Engineer: A binder at this site faces a mixed surface, where a strand runs beside helices that carry both greasy and charged side chains. How does it cover the greasy parts without leaving polar groups buried and unpaired? The target is a PIN domain-containing protein from Haladaptatus, and the binder is a nanobody.

Target sequence: MPSYFFDTSALVKRYYDEQGTDVVDTIVEPAENNILITSLAVIETVSAFRRKQNRDSISRKEVDSLLAAFFDEALADFQIVPLDEQLFDYAFGLILEDNLRTFDSLQLSAARALATK

Starting nanobody: QVQLQESGGGLVQPGGSLRLSCAASGLSISGEPMSWYRQAPGKERELVATTSGDGGSTQYADSVKGRFTISRDNAKNTVSLQMNSLKPEDTAVYYCNLGVFLLGITALYWGQGTQVTVSS

A model of the two together, with the target as the first chain:
Amino acid sequence: MPSYFFDTSALVKRYYDEQGTDVVDTIVEPAENNILITSLAVIETVSAFRRKQNRDSISRKEVDSLLAAFFDEALADFQIVPLDEQLFDYAFGLILEDNLRTFDSLQLSAARALATK
Amino acid sequence: QVQLQESGGGLVQPGGSLRLSCAASGLSISGEPMSWYRQAPGKERELVATTSGDGGSTQYADSVKGRFTISRDNAKNTVSLQMNSLKPEDTAVYYCNLGVFLLGITALYWGQGTQVTVSS
Repeated sequence: MPSYFFDTSALVKRYYDEQGTDVVDTIVEPAENNILITSLAVIETVSAFRRKQNRDSISRKEVDSLLAAFFDEALADFQIVPLDEQLFDYAFGLILEDNLRTFDSLQLSAARALATK
Repeated sequence: QVQLQESGGGLVQPGGSLRLSCAASGLSISGEPMSWYRQAPGKERELVATTSGDGGSTQYADSVKGRFTISRDNAKNTVSLQMNSLKPEDTAVYYCNLGVFLLGITALYWGQGTQVTVSS
């Protein structure tokens, strides 16, 4: 059973049509796919929709609709992984040892930590 | 569809050796990190060994260092785990894992597992 960890840029593509939305949709729509996000990604997605309101001239009502769709799907269908000290320590070690970018390392760490449970 | 199939498990005496193999289909493993995990009864699944996408870097759990060797054969689309000097505490189901990163998404694929039993 495949598991998919989404960062904020992937989440935004699900709810706001842009380049890459088609790929994201093909992963989210099948019921057998397990979609995982961090609790930080929830907060960052809210922030990202607010930035689009400022840049892309979408209304507050449109932002509210995007947020409603996101929270409805995330609470019903996504697995939300809390960030804790152990996960941060593991991700930080990967950044220092493997020269991974900070965000990619944190996302990979969360994915691997959940898969071991 | 991506699938991982482990093989090579079995019953072996302490001090013996086994070679596990993981065959991937539906995706080339070239350039993708691959790992072996294990899970003993009543315990959490733990990392055993990891090899980088180009095979130039490997990592091992402390409990298996010097005894286990991970290797990959990208032409055969396989990753292997050579297990030497086996101990009863190595008894577990061994799982192959493939991680793929694309478009802010990390996909994890697992095999069904292969049983390794080390008993005197």

Analyst: Every structure and outcome here comes from computation, with nothing measured at the bench. Numbering is sequential along each chain and follows no antibody scheme.

Engineer: The starting design has no reliable placement on the target, so its contacts are unknown. What's the likely effect of Thr50Glu and Ser57Arg in CDR2, with Leu103Gly in CDR3?

Analyst: Likely a gain in binding, and this becomes the working design. Glu50 forms a salt bridge with target Arg112 and a hydrogen bond to target Tyr90. Arg57 rests against target Asp98, while Gly103 grazes target Ala10. Charge pairing plausibly helps, though no edit can take the credit alone.

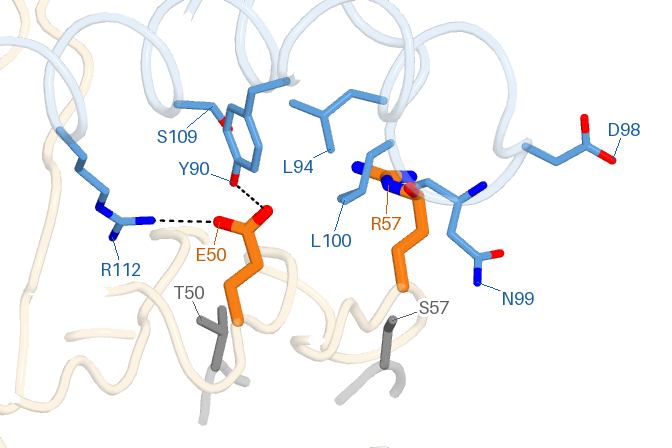
Ser57Arg and Thr50Glu, with old side chains gray and new ones orange, near target Tyr90, Asp98 and Arg112 in blue. The close-ups each come from a single predicted structure, whose polar contacts are dashed; the discussion ignores those that don't recur across predictions.

Engineer: Is binding lost with Arg57Ser, which takes that arginine away from target Asp98?

Analyst: No, it's predicted to be preserved. Serine makes no lasting contact, which suggests the earlier gain comes from Glu50, Gly103 or both. The working design keeps Arg57.

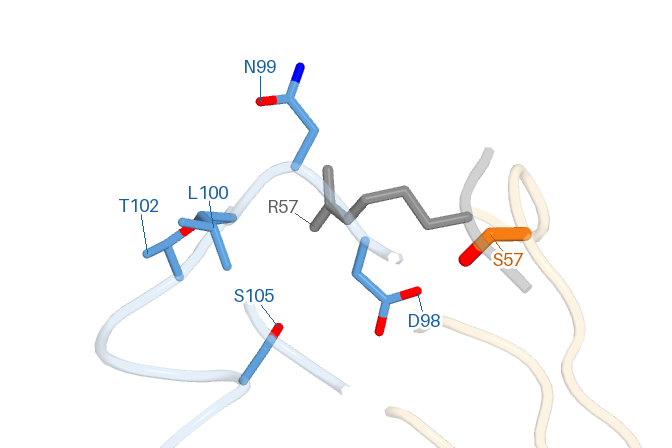
Arg57Ser near target Asp98, Asn99 and Leu100.

Engineer: In CDR3, Ile105 nestles against target Tyr4, Phe6, Ala10 and Ile27. Is Ile105Met bad news for binding?

Analyst: Yes, the prediction is bad news, and Ile105 stays. The binder no longer has a dependable placement. Methionine is also hydrophobic, but its longer, more flexible chain may fit this patch poorly.

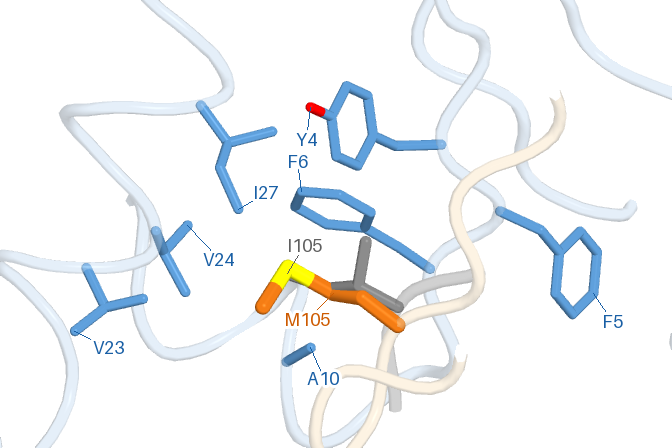
Ile105Met near target Tyr4, Phe6, Ala10 and Ile27.

Engineer: Can you tell me whether Arg57Trp, at the contact with target Asp98, improves or worsens binding?

Analyst: Neither; it looks neutral in the model and isn't carried forward. Tryptophan only brushes Asp98, so a positive charge here seems dispensable.

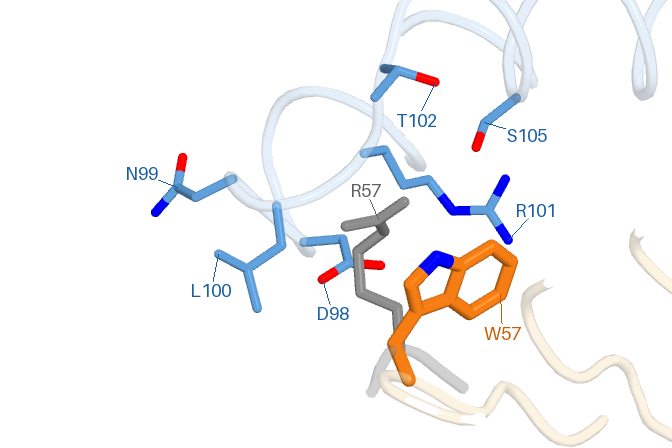
Arg57Trp near target Asp98, Leu100 and Arg101.

Engineer: In CDR3, Asn97 hydrogen-bonds to target Arg112, and Gly104 bonds backbone to backbone with target Asp7. What's the likely effect of Asn97Asp with Gly104Leu?

Analyst: Likely a loss in binding, so both are dropped. No trustworthy complex emerges. Leucine may crowd the loop or restrict a shape that glycine allows, or aspartate may be costly to bury even near arginine. The variant can't separate these.

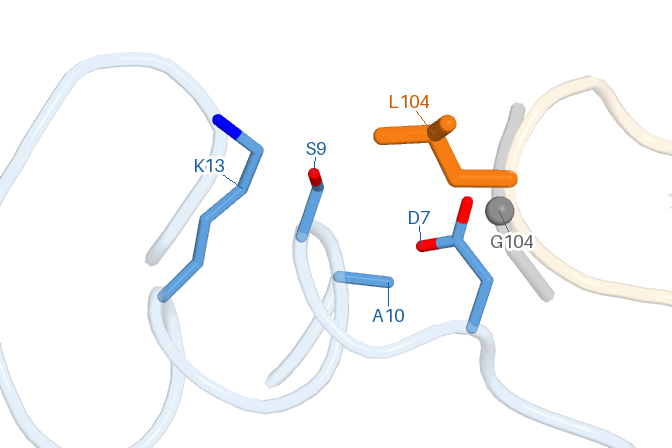
Gly104Leu near target Asp7, Ser9, Ala10 and Lys13.

Engineer: The binder's Leu108, in CDR3, pairs its backbone with target Ser3 and touches both that residue and target Ala111. Is binding lost with Leu108Gly?

Analyst: Yes, predicted binding declines, and leucine stays. The placement becomes uncertain. Glycine removes a hydrophobic side chain and loosens the backbone, and either could undermine the pairing.

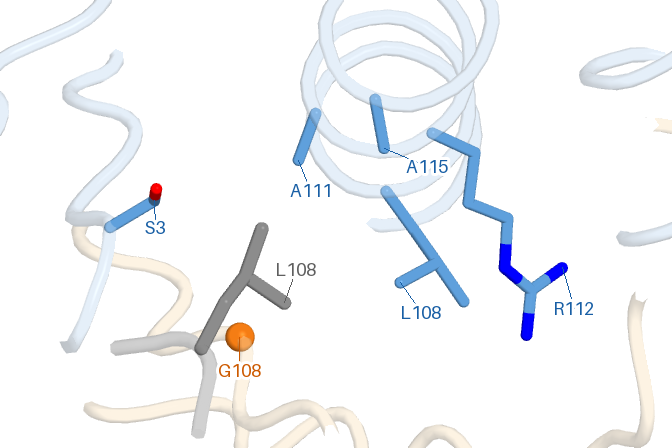
Binder Leu108Gly near target Ser3, Ala111 and Ala115.

Engineer: Is it bad news to replace that same leucine through Leu108Glu, together with Arg57Lys beside target Asp98?

Analyst: Yes, it's bad news for modelled binding, and neither is kept. There is no clear bound arrangement. Since position 57 tolerates larger changes, the likelier culprit is glutamate, which brings a charge to a nonpolar contact.

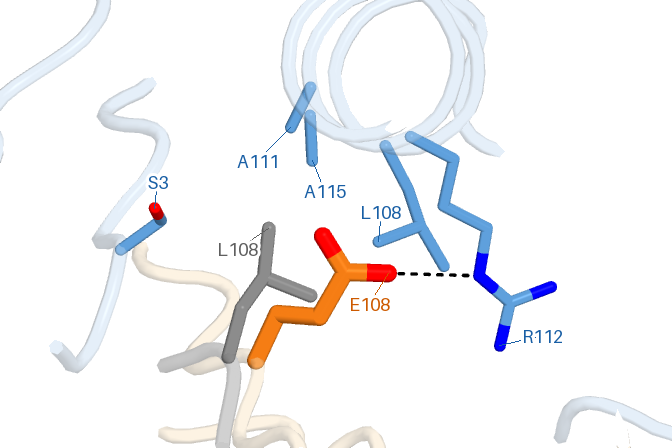
Binder Leu108Glu near target Ser3, Ala111 and Arg112.

Engineer: Ala107 in CDR3 lies against target Tyr4. Does Ala107Ile improve or worsen binding?

Analyst: Neither; the prediction is neutral, so alanine stays. Isoleucine reaches target Pro2 as well as Tyr4, and Arg57 picks up target Glu97, but Ile105 loses target Ile27. There seems to be room for a larger nonpolar group, without net benefit.

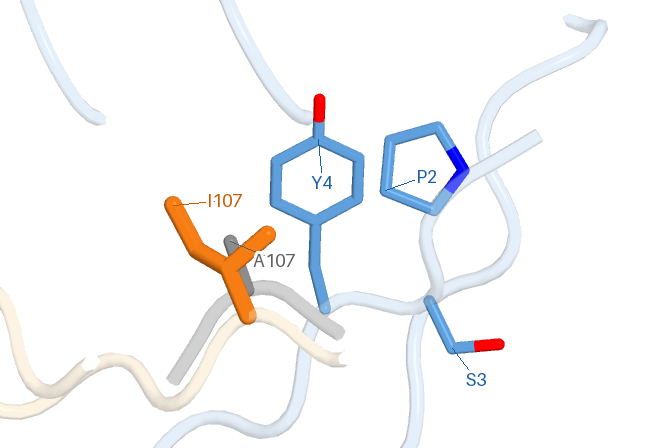
Ala107Ile near target Pro2, Ser3 and Tyr4.

Engineer: Ser35 in CDR1 grazes target Arg112, and Arg57 meets target Asp98. What's the likely effect of Ser35Arg with Arg57Tyr?

Analyst: Likely no real change, and the working design stands. Arg35 skims target Leu108, and Tyr57 keeps the Asp98 contact. The binder's framework Arg45 gains packing and a backbone hydrogen bond with target Thr116, but these additions bring no evident advantage.

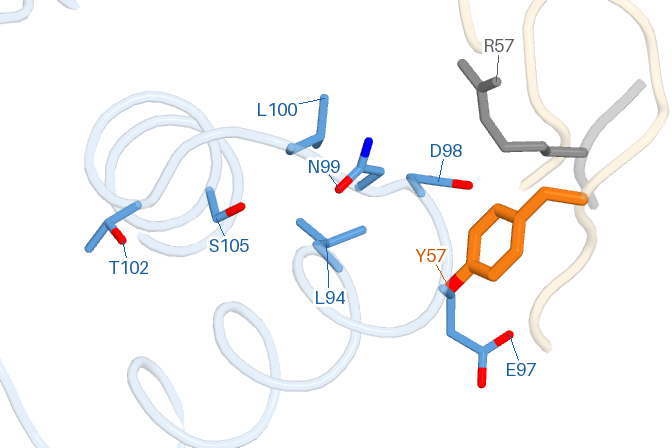
Arg57Tyr near target Leu94, Glu97 and Asp98.

Engineer: Pro33 in CDR1 has a backbone hydrogen bond to target Arg112. Is binding lost with Pro33Leu?

Analyst: No, it's expected to hold, though the edit isn't adopted. Leucine only brushes target Leu108 and Arg112. Meanwhile Ser35 hydrogen-bonds to that arginine, Arg45 meets target Thr116, and binder Phe101 meets target Leu108, which may offset the lost bond.

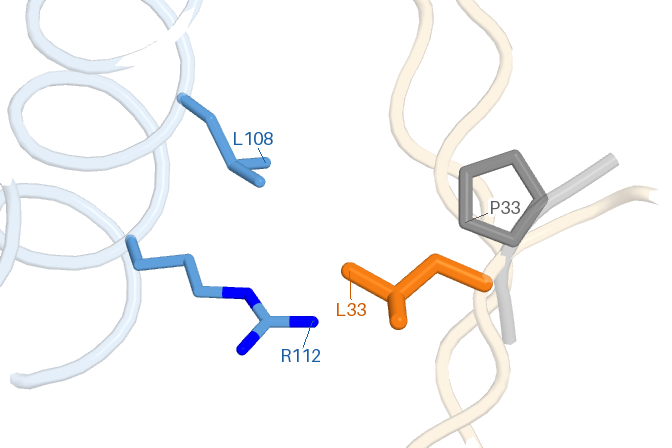
Pro33Leu near target Leu108 and Arg112.

Engineer: Met34 in CDR1 just reaches target Arg112, while Thr106 in CDR3 pairs its backbone with target Phe5. Is Met34Trp with Thr106Asn bad news?

Analyst: Yes, computed binding suffers, and both are discarded. The binder has no settled position. Position 34 usually points into a nanobody's core, where tryptophan may be too large, and asparagine favors an extended strand less than threonine does. Either could be responsible.

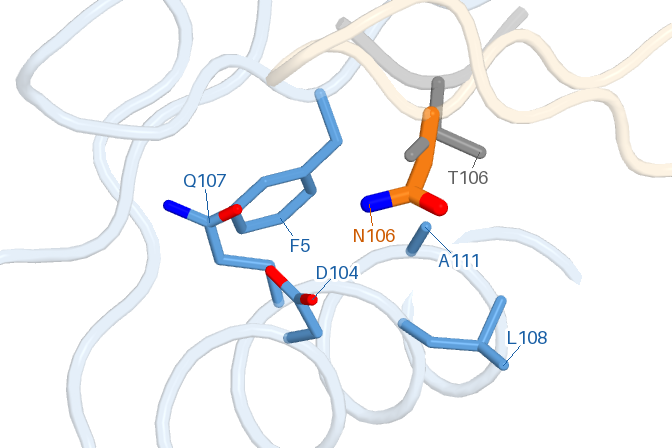
Thr106Asn near target Phe5, Gln107 and Leu108.

Engineer: Take Ser35Asp, Arg57Gln and Gly104Ile together, where the old residues respectively graze target Arg112, touch target Asp98 and pair with target Asp7. Do they improve or worsen binding?

Analyst: They worsen it in the prediction, and none is kept. The complex is too uncertain to read. Replacing Gly104 again coincides with a loss, which makes it a suspect, but the new charge at 35 could also matter.

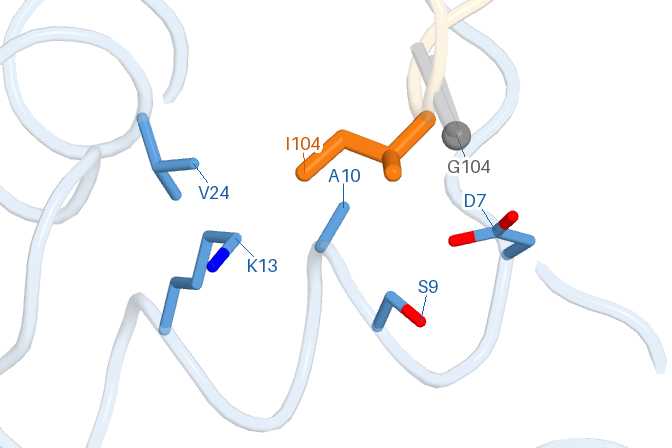
Gly104Ile near target Asp7, Ala10 and Lys13.

Engineer: Gln59 in CDR2 lightly touches target Leu94, and Ala107 sits on target Tyr4. What's the likely effect of Gln59Lys with Ala107Gln?

Analyst: Likely a loss in binding, leaving the working design unchanged. Without a credible placement, contacts can't explain it. Position 107 accepts isoleucine, so glutamine's polarity is more suspect than its bulk, though lysine may be at fault instead.

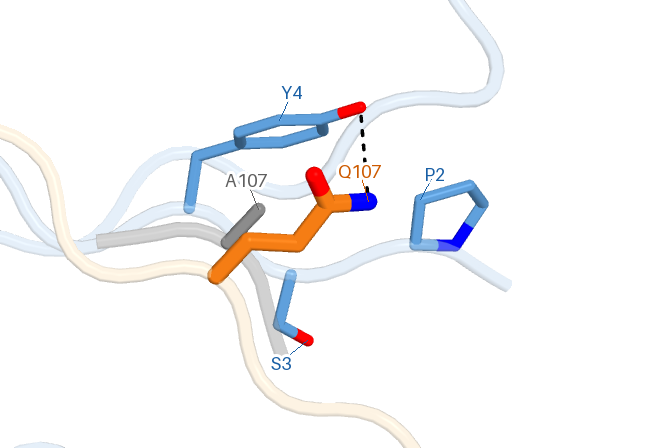
Ala107Gln near target Pro2, Ser3 and Tyr4.

Engineer: Thr106 holds target Phe5 through its backbone. Is binding lost with Thr106Leu?

Analyst: No, a large gain is predicted, and this becomes the working design. Leu106 keeps the backbone bond and settles against target Gln107 and Leu108. Elsewhere, Arg57 gains target Glu97 and Ile105 loses target Ile27. This edit comes alone, so the credit is clear. Leucine probably covers helix surface that threonine is too short to reach, letting one residue grip both strand and helix.

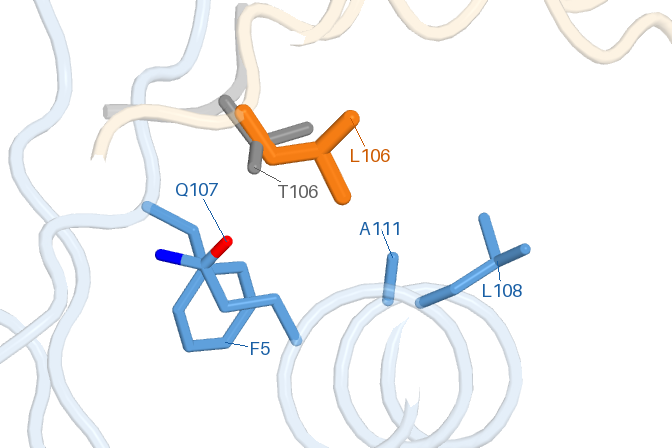
Thr106Leu near target Phe5, Gln107, Leu108 and Ala111.

Engineer: Pro33 now leans on target Leu108, and Ile105 on target Tyr4, Phe6 and Ala10. Is Pro33Tyr with Ile105Gly bad news?

Analyst: No, it's good news for predicted binding, and both join the working design. Tyr33 hydrogen-bonds to target Asp98 and lies against target Asp98, Leu100 and Leu108. Gly105 only skims target Phe5, Phe6, Asp7 and Gln107. The binder's Leu106 and Leu108 gain packing against target Phe5, while Gly104 loses a backbone hydrogen bond to target Gln107.

Tyrosine's ring and hydroxyl seem suited to leucines bordered by an acid, and glycine may let the loop settle differently, but neither contribution is isolated.

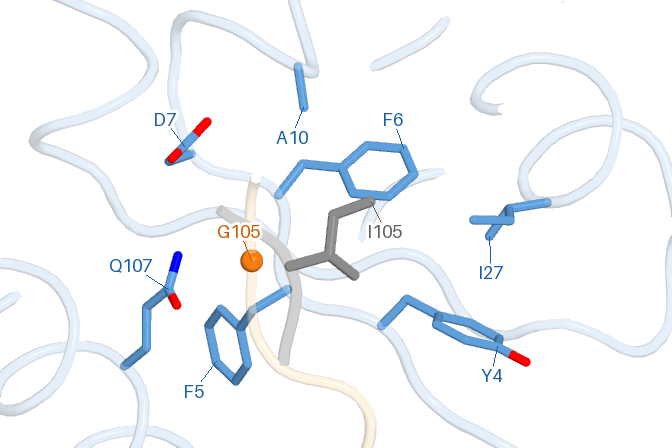
Ile105Gly near target Tyr4, Phe5, Phe6 and Ala10.

Engineer: In CDR3, Leu102 has no persistent contact, while the binder's Leu108 pairs with target Ser3 and touches target Ser3, Phe5 and Ala111. Does Leu102Pro with Leu108Ile improve or worsen binding?

Analyst: It improves modelled binding, and both are carried forward. Pro102 likewise makes no lasting contact. Ile108 keeps the Ser3 backbone bond but packs only against Ala111, so added contact doesn't explain the gain. Proline may stiffen the loop, or the beta-branched isoleucine may favor the strand shape.

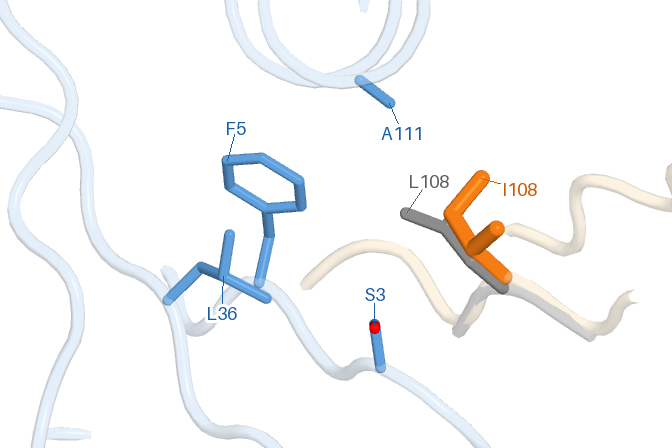
Binder Leu108Ile near target Ser3, Phe5 and Ala111.

Engineer: Gly104 pairs with target Asp7. Leu106 pairs with target Phe5 and presses against target Phe5, Gln107 and Leu108. What's the likely effect of Gly104Tyr with Leu106Ile?

Analyst: Likely a loss in binding, so neither is kept. Both backbone bonds survive, and Tyr104 adds contacts with target Tyr4, Phe6 and Ile27. Ile106 still touches target Gln107 and Leu108 but trades its packing against Phe5 for target Asp104. That trade, or strain from replacing glycine, may outweigh the added contact.

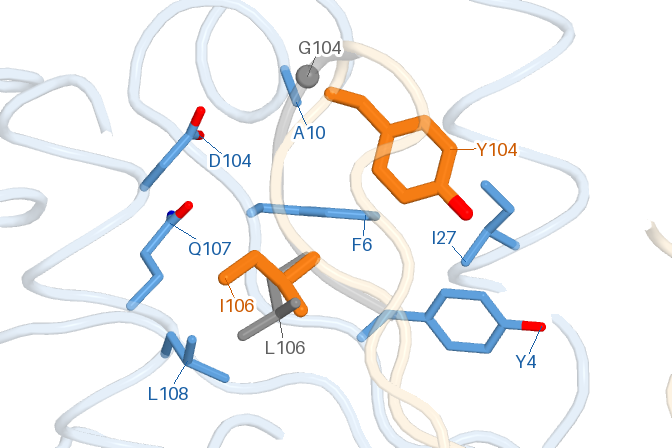
Leu106Ile and Gly104Tyr near target Tyr4, Phe6, Ile27, Asp104, Gln107 and Leu108.

Engineer: Which design comes out best overall?

Analyst: The one carrying Pro33Tyr, Thr50Glu, Ser57Arg, Leu102Pro, Leu103Gly, Ile105Gly, Thr106Leu and Leu108Ile. Its predicted binding is far better than the start's, and its interface is modelled with confidence.

Final sequence: QVQLQESGGGLVQPGGSLRLSCAASGLSISGEYMSWYRQAPGKERELVAETSGDGGRTQYADSVKGRFTISRDNAKNTVSLQMNSLKPEDTAVYYCNLGVFPGGGLAIYWGQGTQVTVSS

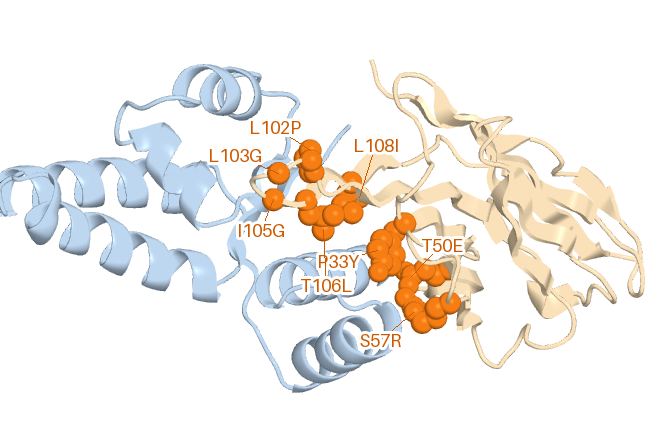
The whole final complex, with the target pale blue, the binder pale orange and side chains that differ from the start as orange spheres.

Engineer: So what does this target want from a binder?

Analyst: The predictions favor a CDR3 that runs along the target's strand, with binder positions 104, 106 and 108 bonding to the backbones of target Asp7, Phe5 and Ser3. Leucine at 106, which also reaches the neighboring helix, has the clearest support. They also favor a branched hydrophobic residue at 108 and accept alanine or isoleucine at 107. Proline at 102 and glycines at 103 and 105 accompany gains, though only alongside other edits.

On the helical face, the favored design has Tyr33 between target Asp98 and nearby leucines, and Glu50 paired with target Arg112, again from combined edits. Binder Phe101 covers target Leu100, Asp104 and Leu108, and framework Tyr37 and Trp110 cover target Ala115. Position 57 is permissive, despite its final salt bridge to target Asp98.

The predictions disfavor methionine at binder position 105, and glycine or probably glutamate at 108. Less certainly, they disfavor bulk at 104, asparagine at 106 and glutamine at 107. Extra contacts alone don't reliably improve predicted binding; side chains that suit the paired strand seem to matter more.